Q: The target is a nucleotidyltransferase domain-containing protein from Pseudomonadota.

Target sequence: MDTGLSPQVVEKILTEFRKFPQLETAILYGSRALGTYKAGSDIDLSFLGKDLNQELVWKVSEALDDTLLPYVFDLSLLETIDNPDLKDHITRVGVVFYQREQHGCQPLTTRHEDS

Starting minibinder: QNSIYEWSPDFIREMYDIVYEVSPELAEVFKTLAEGDHKNPERMYMVIRRKMSLVSPALAERFVRMAEEQAQ

Here is the predicted structure of the unmutated complex.
Amino acid sequence: MDTGLSPQVVEKILTEFRKFPQLETAILYGSRALGTYKAGSDIDLSFLGKDLNQELVWKVSEALDDTLLPYVFDLSLLETIDNPDLKDHITRVGVVFYQREQHGCQPLTTRHEDS
Amino acid sequence: QNSIYEWSPDFIREMYDIVYEVSPELAEVFKTLAEGDHKNPERMYMVIRRKMSLVSPALAERFVRMAEEQAQ
């Protein structure tokens, strides 16, 4: 997928995300997920996490804004989005940008070939 | 409230040049803001100012001062 973000930029973002254990999943949407971005387009991300709340989303936003990354981040908590068209867009065609590893415990997805 | 959409093209170019001295990549973000239709232009403007300040406090101060003088 062409998001217009270099691997170095992506890794810098993921490094910030890893600092927040409550952040379980980040879904990329909007122009960068659709490939219609401009150089200055926002990075649109929606977050999932059972212990994640709006205050933590604001802290993630502040952490990213304090980097030298020359991008504006539009962050939201997926469960609080009340625009139904936006929520449908994110849940259907959004791209998983970040997934926290769930261990202590192994994920239920397995690589053995029983199928 | 930032009224960047009321800035003249010549003033936008002056401000763009200051942002460009800080970062050509950030200047592309400023250009996107200045072209309109951004869903949250106030936030975009404030983030640009913050990023400028991280790189060059002096250029960020000049940028902010010029924007405030334009609003008067």

All structures, and all verdicts on whether binding rises, falls or holds, are computed rather than measured.

The first mutant combines E25I, R50H and K51L. Binder E25 rests on target P70, R50 meets target D65 and D66, and K51 hydrogen-bonds to the target backbone at L64, D65, T67 and L69. What happens?

A: The modelled interaction gets much weaker than that of the starting design, our reference, and no reliable pose emerges. Leucine cannot replace lysine's hydrogen bonds, a plausible cause, though any of these mutations could contribute.

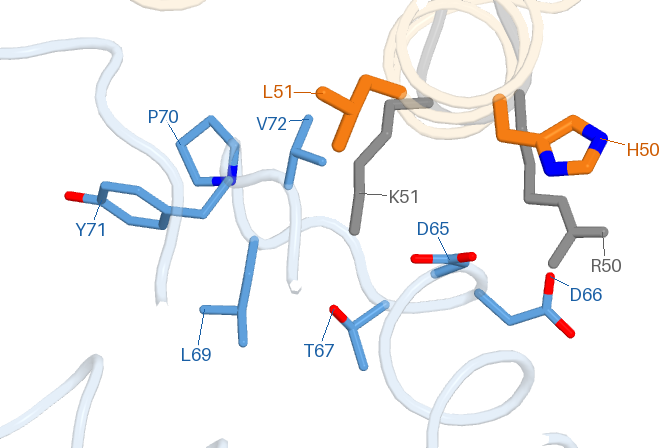
K51L and R50H on the earlier pose near target D65, D66, T67 and L69, with old side chains gray, new ones orange and target residues blue. The close-ups each come from a single predicted structure, whose polar contacts are dashed; the text follows the consensus of the predictions, so the two can differ.

Q: Binder loop residue K39 forms salt bridges with target D44 and D74. What does K39E do?

A: It greatly weakens the modelled interaction, leaving the binder's placement uncertain. Glutamate brings negative charge to a pair of aspartates, so repulsion probably replaces attraction.

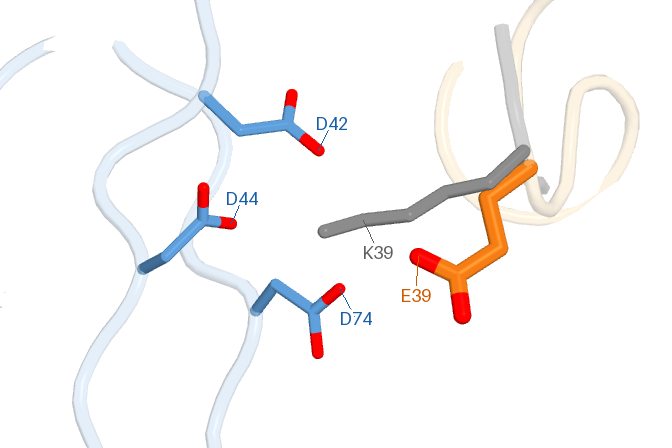
K39E on the earlier pose, with target D42, D44 and D74.

Q: And R43A? This helix 3 arginine pairs with target D65 and hydrogen-bonds to target S61 and the F73 backbone.

A: Predicted binding is far weaker, with no dependable pose. Alanine presumably lacks the reach, charge and hydrogen-bond donors to engage those partners.

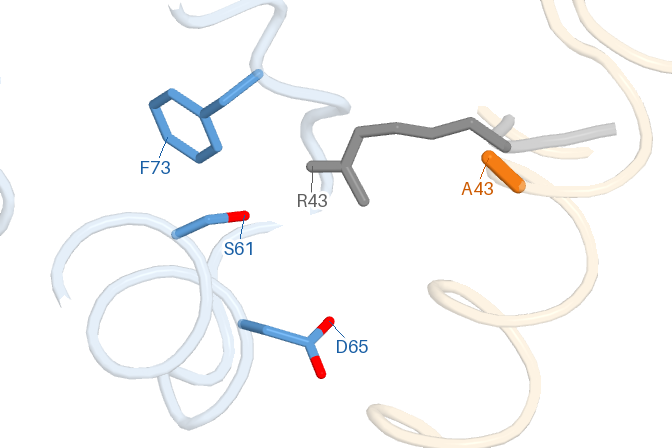
R43A with target S61, D65 and F73.

Q: What about S23P, M44F and R50Q? Binder S23 grazes target P70, M44 brushes target G40, D42 and V72, and R50 forms a salt bridge with target D66.

A: The modelled interaction becomes much weaker. The binder shifts: P23 has no lasting contact, F44 skims target V72, and Q50 lies against target D65 while hydrogen-bonding to D66. Losing a positive charge beside these acids may matter, but that mutation is not tested alone.

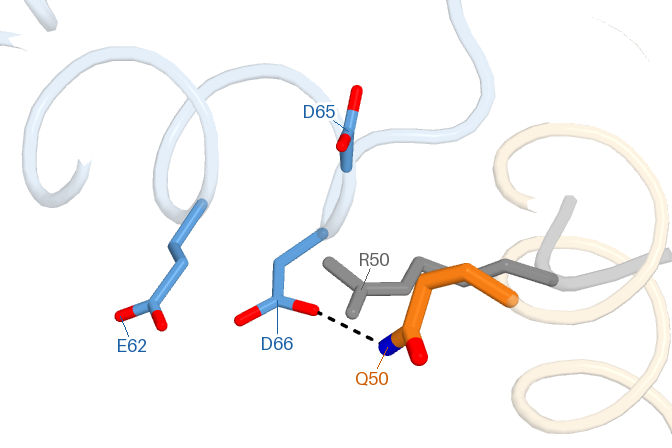
R50Q with target E62, D65 and D66.

Q: Next come E25H, H38N and V55W. Binder E25 touches target P70, H38 hydrogen-bonds to target D42, and V55 just reaches target L68.

A: Together they weaken the modelled interaction sharply. Without a trustworthy pose, the contacts cannot show which mutation is responsible.

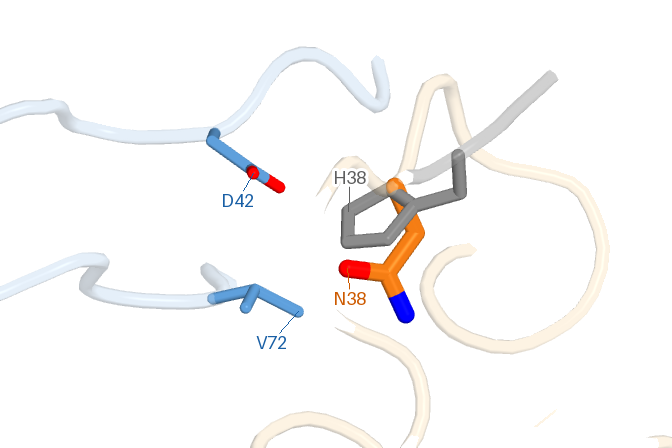
H38N with target D42 and V72.

Q: How does K39Y fare, replacing the lysine that pairs with target D44 and D74?

A: The predicted interaction is far weaker, and the binder has no clear placement. Since neutral tyrosine suffers as glutamate does, the positive charge itself seems important.

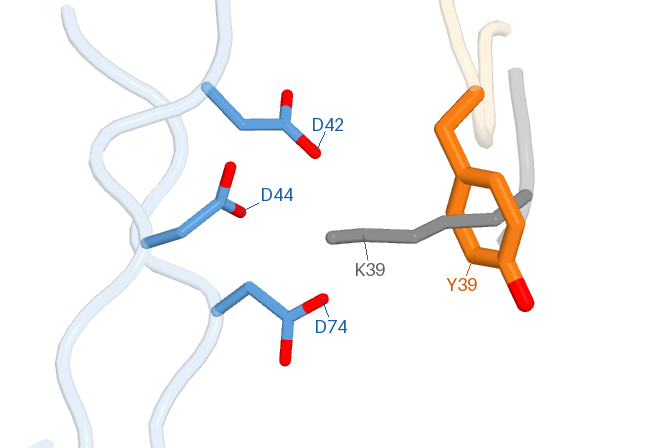
K39Y with target D42, D44 and D74.

Q: What follows from E35Q, M44F and L54A? Binder E35 pairs with target K38, M44 lightly touches the area around target V72, and L54 leans on target D66 and L68.

A: Modelled strength is about the same, so the reference stays. Binder Q35 and A54 lose steady contact, while F44 settles against target V72 in a shifted pose. New packing may offset the losses, or the lost contacts may matter little.

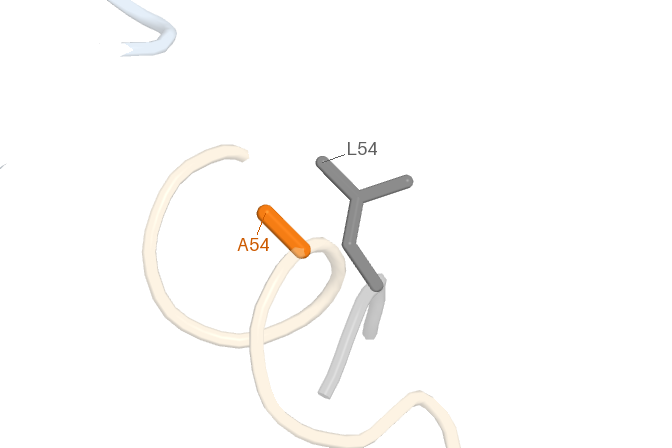
L54A, with the old binder overlaid on the new pose.

Q: Binder H38, in the loop, both presses against and hydrogen-bonds to target D42. What about H38S?

A: The modelled interaction gets stronger, and this mutant becomes the reference. Serine keeps the hydrogen bond. Along binder helix 2, V29, T32 and L33 take over target P70 from E25 and L26, and E28 leaves target A39. The smaller side chain may let the helix seat more favorably.

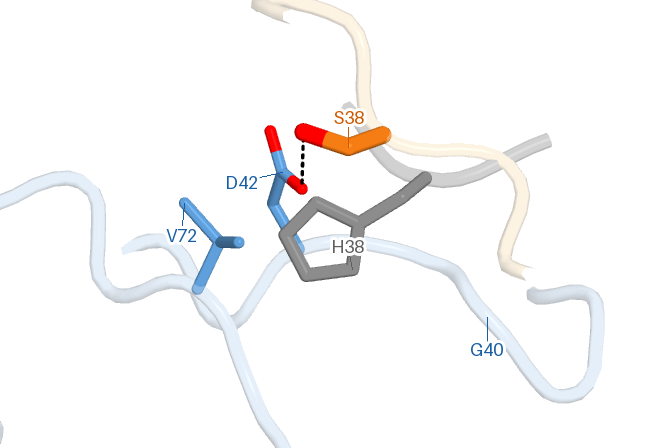
H38S with target G40, D42 and V72, the old binder overlaid on the new pose.

Q: With S38 in place, what does L54K do? The helix 3 leucine now lies against target D66.

A: It makes the modelled interaction much weaker. Lysine touches target D66 and L68 and hydrogen-bonds to the D66 backbone, but helix 2 returns to its earlier contacts. The cost may lie in that rearrangement more than in lysine itself.

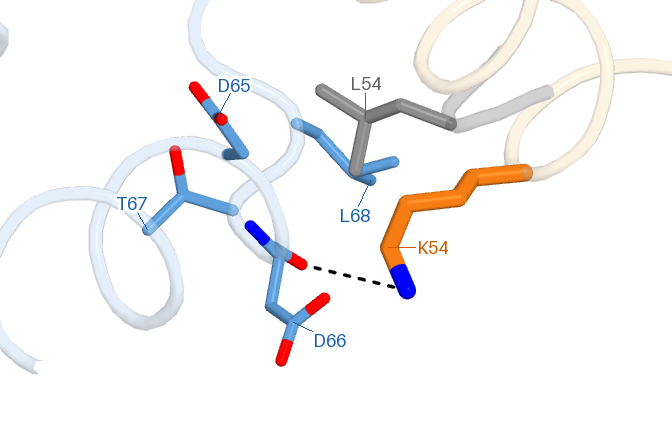
L54K with target D65, D66, T67 and L68, the old binder overlaid on the new pose.

Q: Binder loop residue D37 has a salt bridge to target K38. How does D37N compare?

A: Predicted binding weakens. Asparagine makes no stable contact, and helix 2 again reverts to its earlier contacts. In this design, the charge pair may help hold the newer seating.

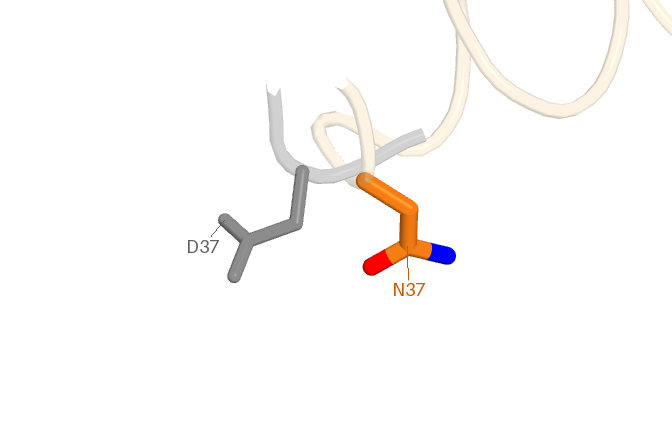
D37N, with the old binder overlaid on the new pose.

Q: And G36S, E61K and E68R? Binder G36 grazes target G40, while E61 and E68 in helix 4 have no regular partner.

A: The modelled interaction is far weaker. Binder S36 now sits against target G40, and K61 and R68 remain unengaged. These contacts do not explain the loss; reduced loop flexibility or altered overall charge might.

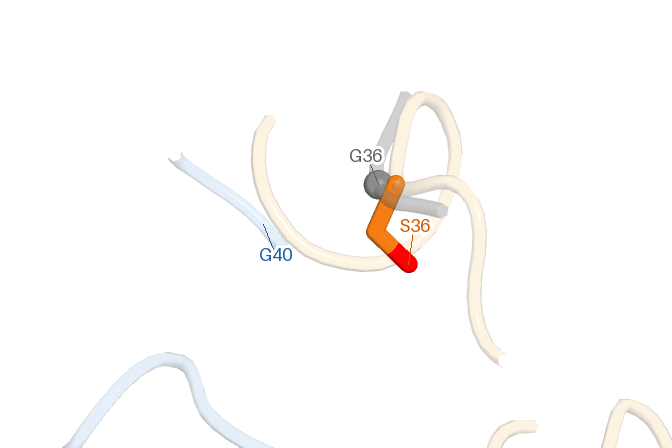
G36S with target G40.

Q: Consider K39H, M44F and R50K. Binder K39 engages target D42 and D44, M44 rests on target V72, and R50 meets target E62, D65 and D66.

A: A much weaker modelled interaction results, with no credible pose. Histidine is mostly uncharged at neutral pH, so K39H is a suspect given the earlier replacements there, although the other mutations may add to the loss.

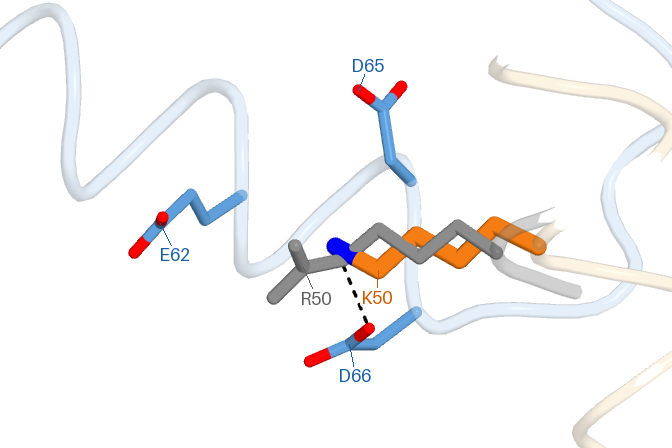
R50K with target E62, D65 and D66.

Q: What of N40D, L54K and V55A? Binder N40 brushes target D42, L54 contacts target D66, and V55 skims target L68.

A: Predicted binding falls steeply, and the pose is unresolved. L54K alone already hurts this reference, and placing an aspartate near target D42 could add repulsion.

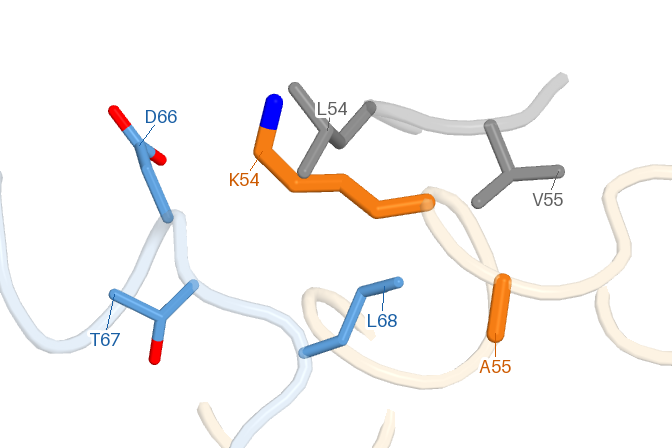
L54K and V55A with target D66, T67 and L68.

Q: Now take K31L, T32A and M44R. Binder K31 has no consistent target contact, T32 lies on target P70, and M44 on target V72.

A: This strengthens the modelled interaction, and all three mutations join H38S in the reference. Binder A32 and R44 keep the same partners, and L31 still has none, so the contacts leave the gain unexplained. Arginine may suit the acidic surroundings, and alanine favors helices, but no single mutation can be credited.

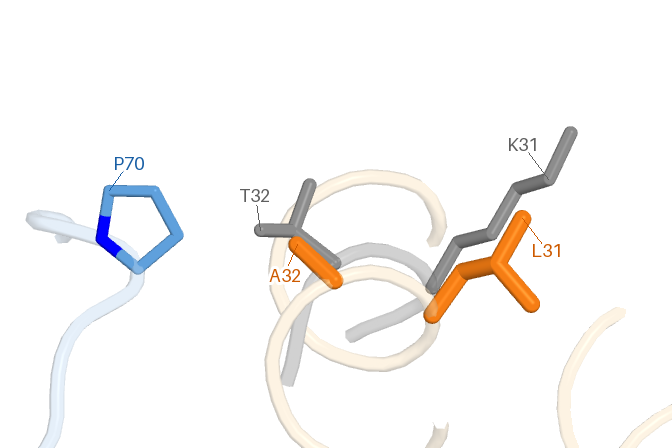
T32A and K31L with target P70.

Q: How do V19I, D37N and M52L fare? Of the original binder residues, only D37 steadily engages the target, through its salt bridge to K38.

A: The modelled interaction holds about level, and the reference is unchanged. Binder N37 loses the charge pair but still touches target K38. That bridge seems dispensable here, although D37N alone is costly in the earlier background.

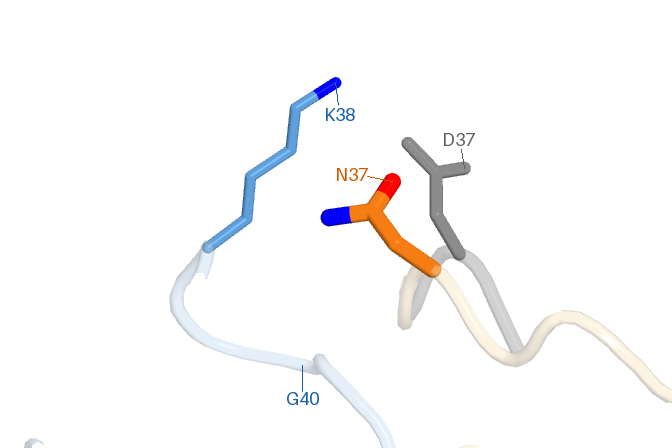
D37N with target K38 and G40.

Q: What about E25M, R43E and L54R? Binder E25 now touches target L68, R43 engages target S61, D65 and V72, and L54 meets target D66.

A: The modelled interaction weakens greatly. Binder M25 stays on target L68, while E43 keeps only target V72. Binder R54 gains a salt bridge to target D66 as R50 moves its own to target D65. Charge reversal at position 43 is the likeliest cause, consistent with R43A.

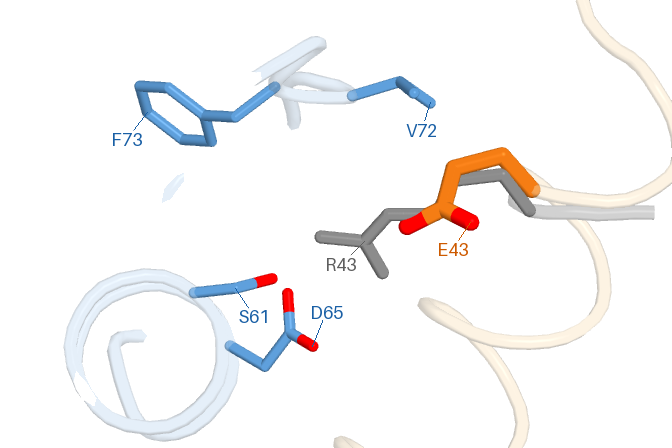
R43E with target S61, D65, V72 and F73.

Q: Suppose V19I and M52L come with L54K. Binder V19 and M52 lack steady partners, and L54 rests on target D66.

A: Predicted strength is essentially unchanged, and the mutations are not kept. Lysine simply maintains the contact with target D66. Its earlier penalty apparently depends on the surrounding sequence.

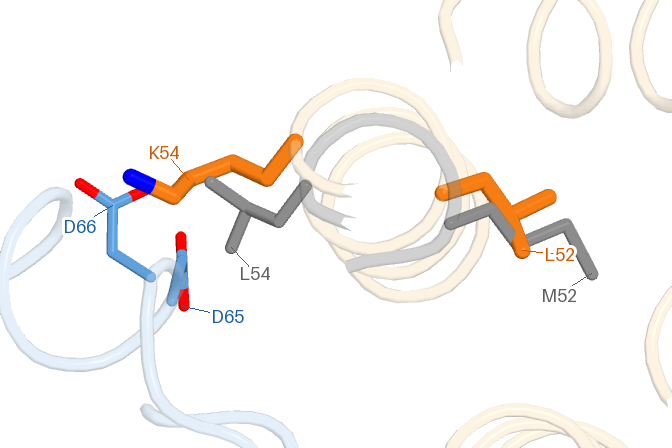
L54K and M52L with target D65 and D66.

Q: And S38K, K39Y and N40Y in the binder loop? S38 and K39 hydrogen-bond with target D42, K39 also pairs with target D44, and N40 grazes target D42.

A: The modelled interaction gets weaker. Binder K38 and Y39 have no persistent contacts, and Y40 only brushes target D42 and D74. Binder D37 and R44 also lose their partners, though R43 gains a hydrogen bond to the target F73 backbone. Losing the loop's polar contacts probably explains the decline.

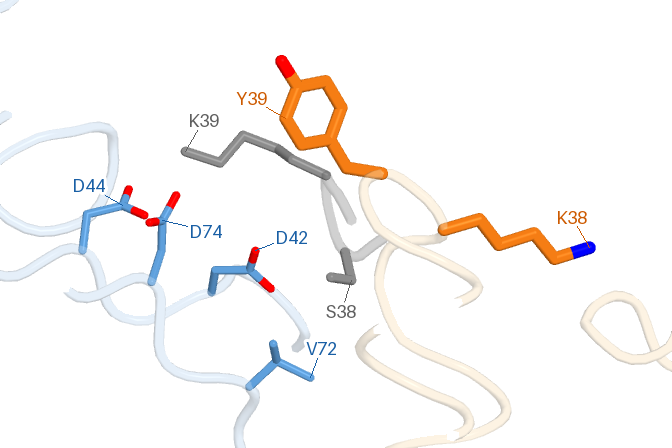
K39Y and S38K with target D42, D44, V72 and D74.

Q: Which design comes out best overall?

A: The one carrying K31L, T32A, H38S and M44R. Its modelled interaction is far stronger than the starting design's, and its interface is confidently predicted.

Final sequence: QNSIYEWSPDFIREMYDIVYEVSPELAEVFLALAEGDSKNPERRYMVIRRKMSLVSPALAERFVRMAEEQAQ

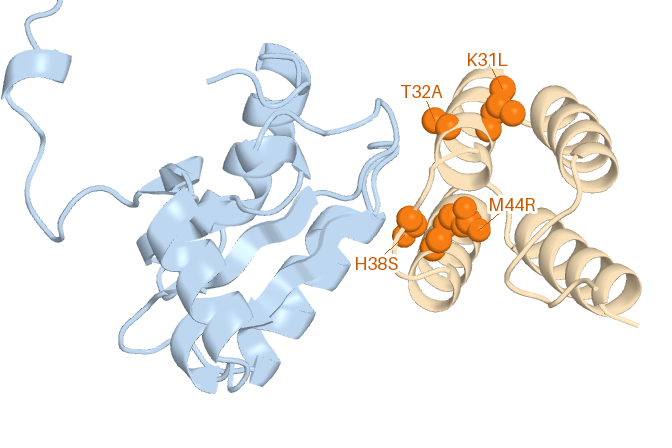
The final complex, with the target pale blue, the binder pale orange and side chains that differ from the start as orange spheres.

Q: So what does this target want from a binder?

A: The predictions favor positive side chains placed precisely against its acidic surface. The clearest cases are binder K39, beside target D44, and R43, reaching target S61 and D65. Binder R50 pairs with target D66, and K51 donates hydrogen bonds to the target backbone at D65, T67 and L69; both look worth keeping, though they change only in combined mutants.

They also favor a small hydrogen-bonding serine at binder position 38, facing target D42. Nonpolar V29, A32 and L33 on the binder cover target P70, and R44 lies against target V72, with the benefit of L31, A32 and R44 seen only as a set.

By these predictions, the main things to avoid are removing or reversing the charge at binder positions 39 and 43, and assuming that extra positive charge helps anywhere. Binder D37 and L54 tolerate replacement in some backgrounds, but aspartate and leucine remain the safer choices.